Side-chain replacements in a nanobody against a bacterial host attachment protein

Target, a bacterial host attachment protein: MQKKLGIWIDTKHAILVYLFGDDTQVKIFDSDIVTRERIDGEKKSASRFGKQFLNDEKHKEERHAHQVKEFLQLIVSEISDCDTIVVFGPSGMKIQLEKELKAQHELMNKPIAVETTDKMTENQTVAWVKQYFAGHS

Starting nanobody, numbered sequentially along its chain: EVQLVESGGGLVQPGGSLRLSCVGSGRSFNSLIVGWYRQAPGQEPEFLARINFLGITKYADSVKGRFTISRDLAKSTVYLQMDYLKPEDTAVYYCNAKDNWRNEDAWGQGTQVTVSS

Folding the sequences together gives this model.
Amino acid sequence: MQKKLGIWIDTKHAILVYLFGDDTQVKIFDSDIVTRERIDGEKKSASRFGKQFLNDEKHKEERHAHQVKEFLQLIVSEISDCDTIVVFGPSGMKIQLEKELKAQHELMNKPIAVETTDKMTENQTVAWVKQYFAGHS
Amino acid sequence: EVQLVESGGGLVQPGGSLRLSCVGSGRSFNSLIVGWYRQAPGQEPEFLARINFLGITKYADSVKGRFTISRDLAKSTVYLQMDYLKPEDTAVYYCNAKDNWRNEDAWGQGTQVTVSS
């Protein structure tokens, strides 16, 4: 009897669906990733490009990358041993999570699939995972 | 059924160290998520640290940098190394093993840690 794990993920949260026999368990994790900042009055136009402007953009990118890494590590820390994984969702977070999972020695020989989907409710996510694994047996 | 036995608690002076052990028996202990919690009298249990089958850890902010969780798969044992202990660390410490596939937890009976001069 296989232990099948579906992980829906975007920048806001992740939904983990654990299927084993007739049992279904769901775990939900929220992110603190800031994906949008309020910007006010930047068109004062004194200079085209200063080092200050470029440094601010670099600092935002570094903060975002750190937040993404922390969220992915949270998810990886929460998974139980499994036989097969599908990672899905609308954002590039699924690709990054797949990379983190495939880096783990204990998972290197286990099937890990990635699928693009739209945003879903918890109930839709559970149904999607059940249908996915039923179709890919 | 997983059974857990904690050990390593005791009396220690502030600034001292202790290493707690959680020995698991039963099927699949090494594949479970294993964590440490503590509870002082009259308070809710507090999460401290956990480690999963991959060796990936998570710590509560209150103990990060002072406590270290690790595991020895050959001995079916998870450790909590506690350094720079403070009087507020005084509590009963519990080991927990989580089976997400069945949404079941196993708990040890606890080990007392007392930090006092």

Every structure and outcome here came from a computed prediction, and none was confirmed by experiment.

1. The first candidate changed the nanobody's CDR2 loop: Asn52 to Arg, Phe53 to Glu, Leu54 to Val and Ile56 to Val. The calculation strongly disfavored it against the starting baseline and gave no reliable pose. Asn52 had hydrogen-bonded to the target backbone at Val76, Ser77 and Ile79, with the other three packed nearby. Glu53 may have been repelled by target Asp81 and Glu106, but no single replacement could be blamed.

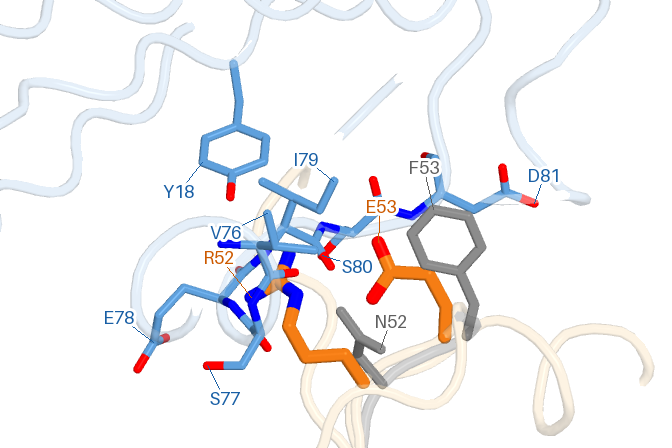
Phe53 to Glu and Asn52 to Arg, overlaid on the baseline pose near target Ser77, Ile79 and Asp81, with old side chains gray, new ones orange and target residues blue. Only one of the repeated predictions is pictured each time, with dashes for its possible hydrogen bonds; the description keeps to bonds found in a majority of the models.

2. Next came Asn52 to Leu, Phe53 to Tyr, Leu54 to Phe and Lys58 to Thr, a set also heavily disfavored. The nanobody could not be placed with confidence. Leucine lacked the amide with which Asn52 had held the target backbone, and larger side chains at 53 and 54 may have crowded target Glu106 and Leu107.

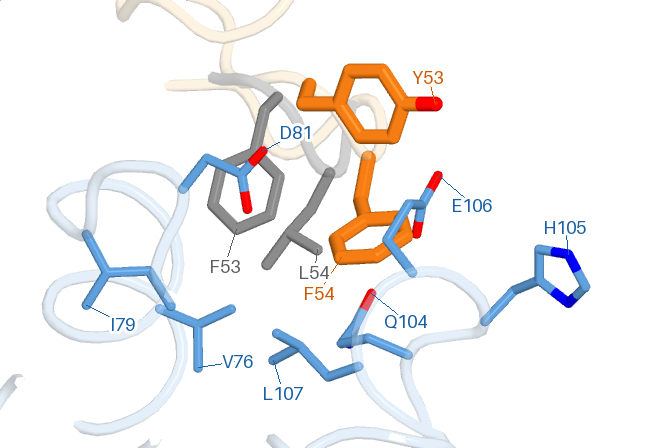
Phe53 to Tyr and Leu54 to Phe, overlaid near target Ile79, Glu106 and Leu107.

3. This candidate combined Ile56 to His and Lys58 to Trp in CDR2 with Trp101 to Phe and Asn103 to Gly in CDR3. The calculation favored it, and all four entered the baseline. His56 kept the packing against target Val76 and Ser77 while adding hydrogen bonds to Gln73 and Gln104. Trp58 covered target Glu70, Gln73 and Leu74, where lysine had reached only Leu74. Phe101 retained much of tryptophan's patch, Gly103 largely withdrew from target Gln25, and nanobody Asn100 gained a hydrogen bond to target Lys27. Fuller coverage of the target helix plausibly helped, though no replacement was isolated.

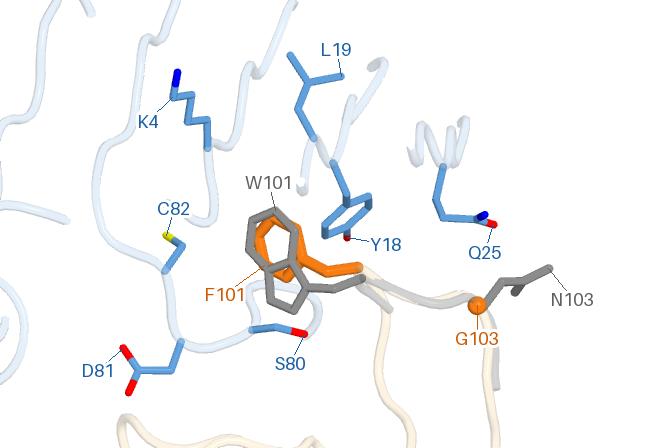
Trp101 to Phe and Asn103 to Gly, with target Lys4, Tyr18, Gln25 and Cys82.

4. Phe101 to Leu, made alone, was strongly disfavored. The ring had lain against target Lys3, Lys4, Tyr18, Leu19, Phe20, Ser80 and Cys82; leucine reached only Lys3 and Tyr18. Neighboring nanobody Asn100 also lost its hydrogen bonds to target Tyr18 and Lys27. The patch apparently needed a broad, flat ring as well as hydrophobicity.

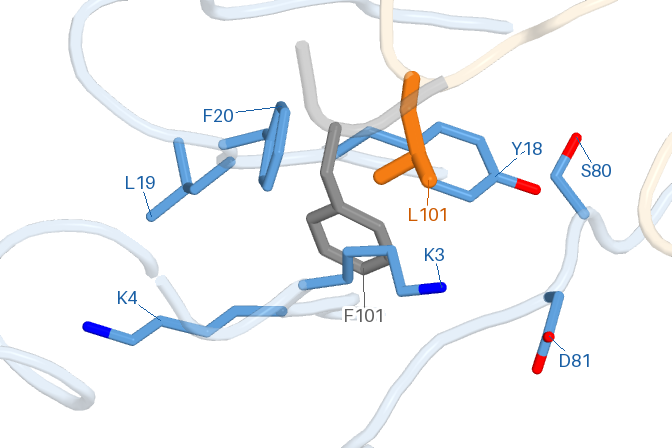
Phe101 to Leu among target Lys3, Tyr18, Phe20 and Ser80.

5. Ser31 to Gly, Arg50 to Gly, Phe101 to Tyr and Gly103 to Thr were together disfavored by a wide margin. No dependable pose emerged. Removing the Arg50 side chain sacrificed a salt bridge to target Glu78 and a hydrogen bond to Ser77, a likely cost that could not be separated from the other changes.

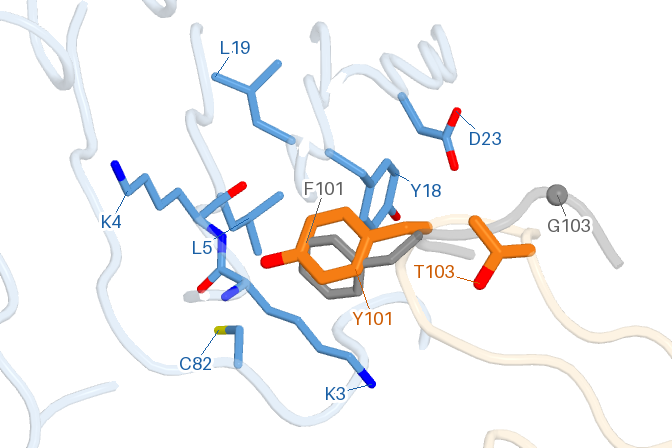
Phe101 to Tyr and Gly103 to Thr, overlaid near target Lys3, Tyr18 and Asp23.

6. With Asn100 to Pro in CDR3, the candidate was sharply disfavored and its placement uncertain. Asparagine had hydrogen-bonded to target Tyr18, Lys27, Ser80 and the backbone of Glu78. Proline, with no polar side chain or backbone NH, probably broke this network and may have bent the loop.

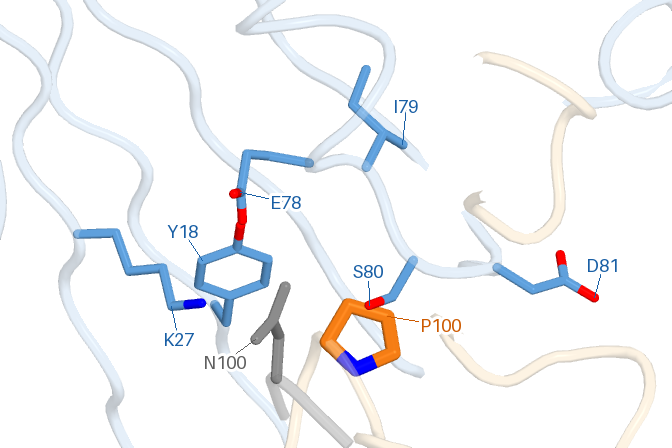
Asn100 to Pro, overlaid near target Tyr18, Lys27, Glu78 and Ser80.

7. Ser31 to Val in CDR1 was disfavored, though less severely. Both residues packed against target Asp81, whose charge may have suited a small hydroxyl better than a nonpolar branch. Elsewhere, nanobody His56 lost its packing against target Gln104 and nanobody Lys64 gained a salt bridge to target Glu70, so the contacts offered no clear explanation.

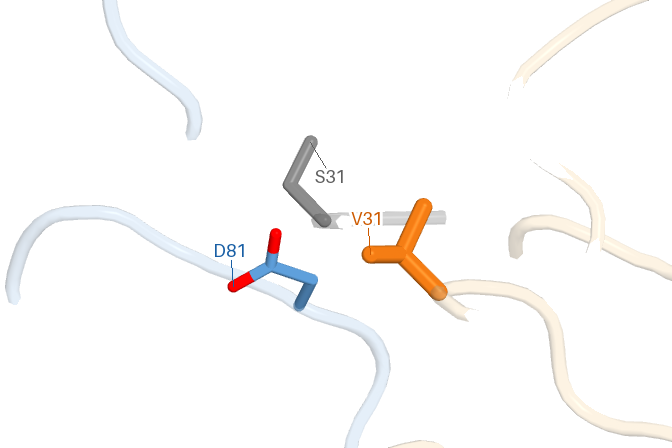
Ser31 to Val beside target Asp81.

8. Arg102 to Lys in CDR3 was strongly disfavored by the calculation, which found no trustworthy pose. Arginine had rested on target Phe20. Since the charge was preserved, its flat guanidinium group may have mattered, but that contact hardly explained so large an effect.

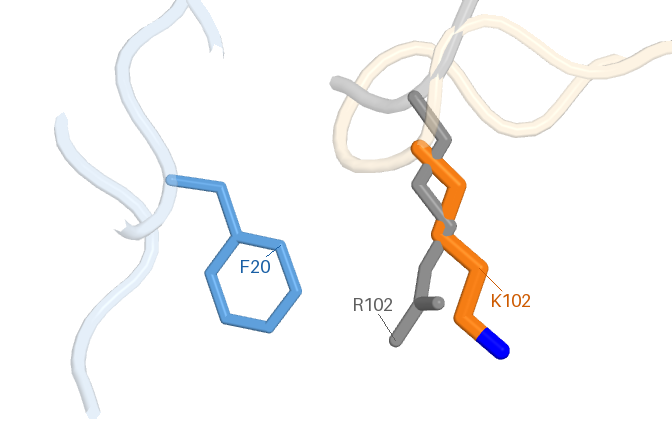
Arg102 to Lys, overlaid beside target Phe20.

9. Asn52 to Leu, now on its own, was heavily disfavored. The complex was left unresolved. In the baseline, asparagine had packed against target Ser77 and hydrogen-bonded to the backbone of Val76 and Ile79. Leucine offered similar size without polarity, which pointed to those bonds as an anchor.

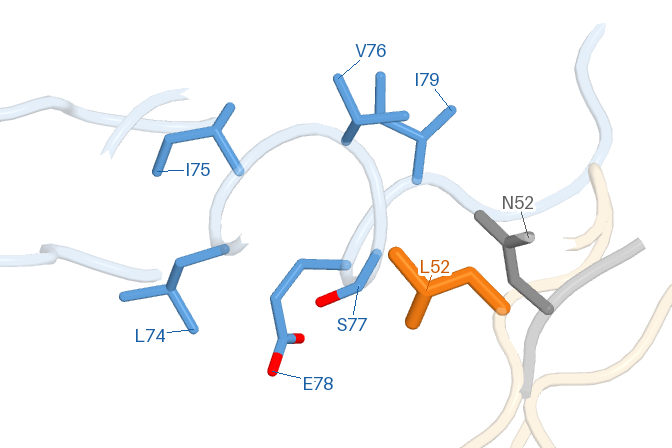
Asn52 to Leu, overlaid near target Val76, Ser77 and Ile79.

10. His56 to Asp was also strongly disfavored, with no convincing placement. Histidine had bridged target Gln73 and Gln104 while lying against Val76 and Ser77. The shorter aspartate probably could not do both, and partly burying its charge near an acidic surface would have been costly.

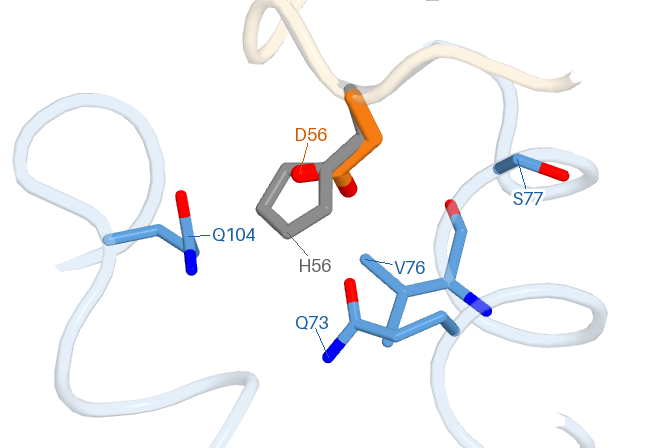
His56 to Asp, overlaid near target Gln73, Val76, Ser77 and Gln104.

11. This candidate carried Arg50 to Leu, Phe53 to Asp, Leu54 to Ile and Phe101 to Leu. The calculation disfavored it greatly and could not settle on a pose. Leu101 had already been costly alone. Losing the salt bridge to target Glu78 and putting an acid near target Asp81 and Glu106 may have added to the damage.

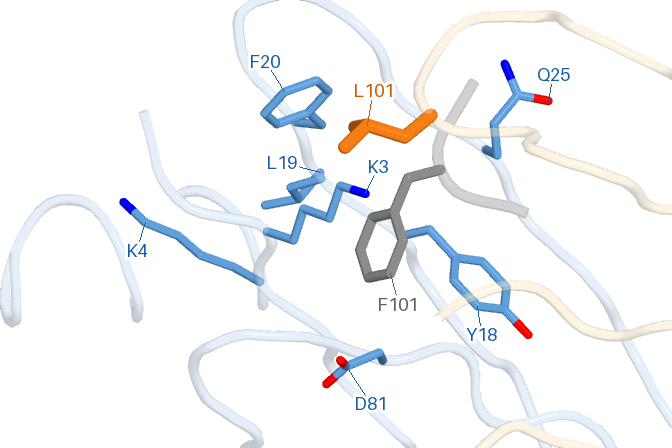
Phe101 to Leu, overlaid near target Lys3, Tyr18 and Phe20.

12. Leu54 to Met in CDR2 was favored by the calculation and joined the baseline. Methionine kept leucine's contacts with target Gln104, Glu106 and Leu107 and recovered one with Ile79, seen in the starting design. Its longer, flexible chain presumably fitted this partly hydrophobic spot better. The salt bridge from nanobody Lys64 to target Glu70 also appeared, although it had accompanied disfavored candidate 7 too.

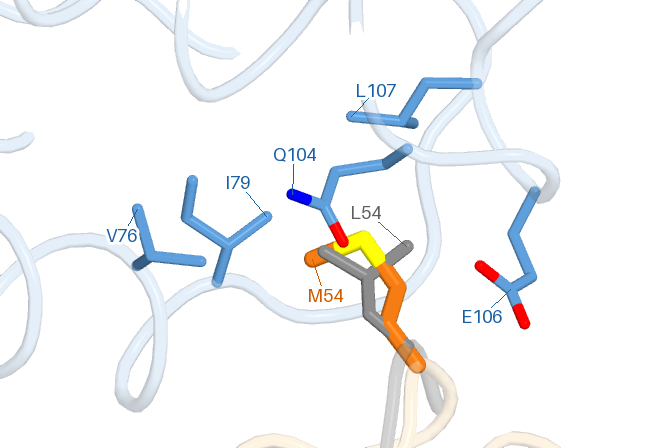
Leu54 to Met among target Ile79, Gln104, Glu106 and Leu107.

13. Ile33 to Val, Thr57 to Asn, Asn100 to Gln and Gly103 to Tyr formed a candidate that was sharply disfavored. The shorter Val33 only grazed target Glu78, against which isoleucine had packed. Gln100 kept much of the polar network but lost the hydrogen bond to target Tyr18, while nanobody positions 57 and 103 stayed peripheral. Nanobody Ser31 also lost its packing against target Asp81. Several small losses may have accumulated.

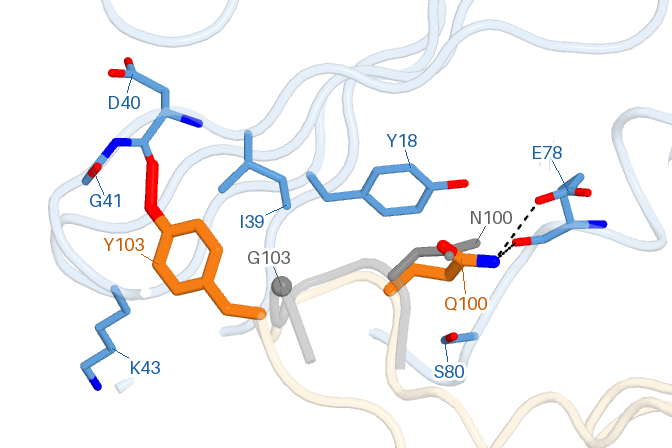
Asn100 to Gln and Gly103 to Tyr, with the baseline overlaid on the new pose near target Tyr18, Asp40, Glu78 and Ser80.

14. Val34 to Met, Asn52 to Gly, Met54 to Leu and Trp58 to Lys were strongly disfavored as a group. Gly52 lost the hydrogen bonds to the target backbone, Leu54 touched target Val76 instead of Ile79, and Lys58 retained only target Leu74. Nanobody position 34 made no lasting contact either way. A loosened CDR2 seemed the likeliest cause.

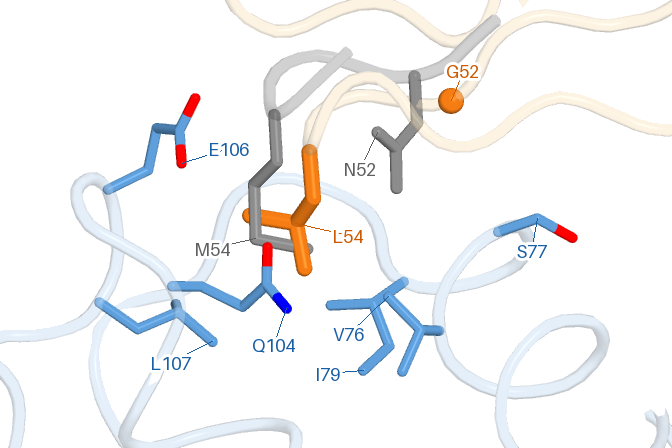
Met54 to Leu and Asn52 to Gly, with target Val76, Ser77, Ile79 and Leu107.

15. Ser31 to Thr, Asn52 to Gly, Met54 to Leu and His56 to Leu came next, and the calculation heavily disfavored them. Without a reliable pose, only the old contacts offered a guide. Glycine and leucine could not reproduce the side-chain hydrogen bonds from Asn52 to the target backbone and from His56 to target Gln104, which probably contributed.

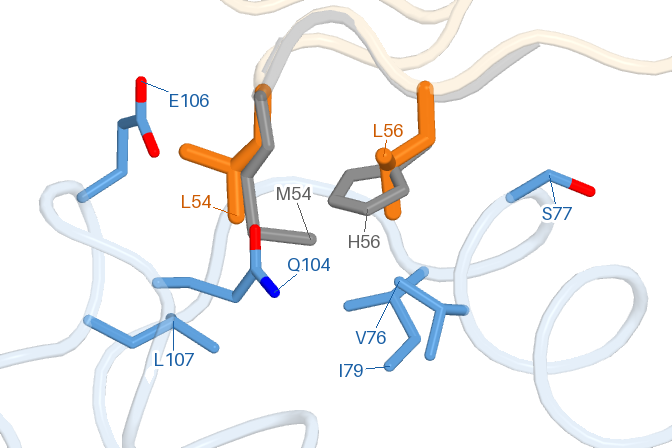
Met54 to Leu and His56 to Leu, overlaid near target Val76, Ile79 and Gln104.

16. Met54 to Leu, His56 to Ile, Trp58 to Lys and Asp105 to Glu were disfavored by a large margin. Leu54 lost target Ile79, Ile56 packed only against target Ser77, and Lys58 made no steady contact. Salt bridges to target Glu70 and Lys3 vanished too. Because this restored the starting CDR2, it suggested that the loop's replacements mattered collectively, although an indirect effect of Glu105, which had no steady contact, remained possible.

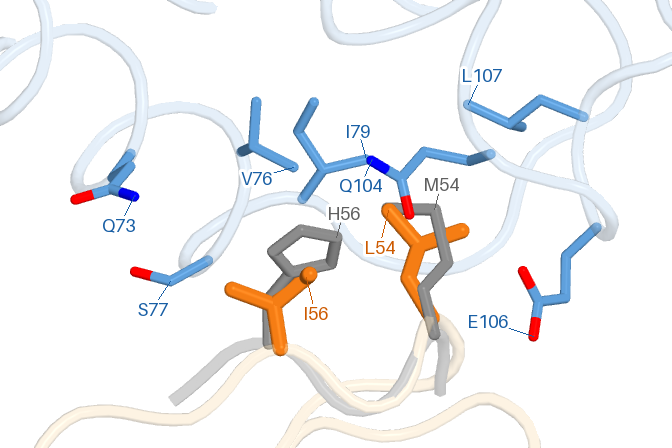
Met54 to Leu and His56 to Ile, with target Val76, Ser77, Ile79 and Gln104.

The best design overall was candidate 12, which the calculation strongly favored over the start and modelled with a confident interface. It carried Leu54 to Met, Ile56 to His, Lys58 to Trp, Trp101 to Phe and Asn103 to Gly.

Final nanobody: EVQLVESGGGLVQPGGSLRLSCVGSGRSFNSLIVGWYRQAPGQEPEFLARINFMGHTWYADSVKGRFTISRDLAKSTVYLQMDYLKPEDTAVYYCNAKDNFRGEDAWGQGTQVTVSS

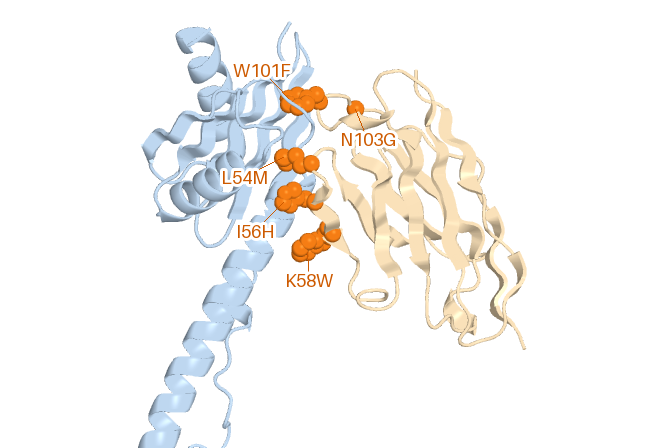
The final complex, with the target pale blue, the nanobody pale orange and side chains differing from the start as orange spheres.

Against this target, the predictions favored an interface carried by CDR2 and CDR3. In CDR2, that meant a positive Arg50 opposite target Glu78, a small amide at 52 for the target backbone, and hydrophobic Phe53 and flexible Met54 against target Ile79 and Leu107. A hydrogen-bonding ring at 56 and a broad aromatic at 58 covered the target helix. The evidence for nanobody positions 50, 53 and 58 came only from combined replacements. In CDR3, the predictions favored Asn100 for its polar network, an aromatic at 101 across the target strands, and arginine at 102. The nanobody replacements they most clearly argued against were leucine at 52 or 101, aspartate at 56, proline at 100, lysine at 102 and, less severely, valine at 31.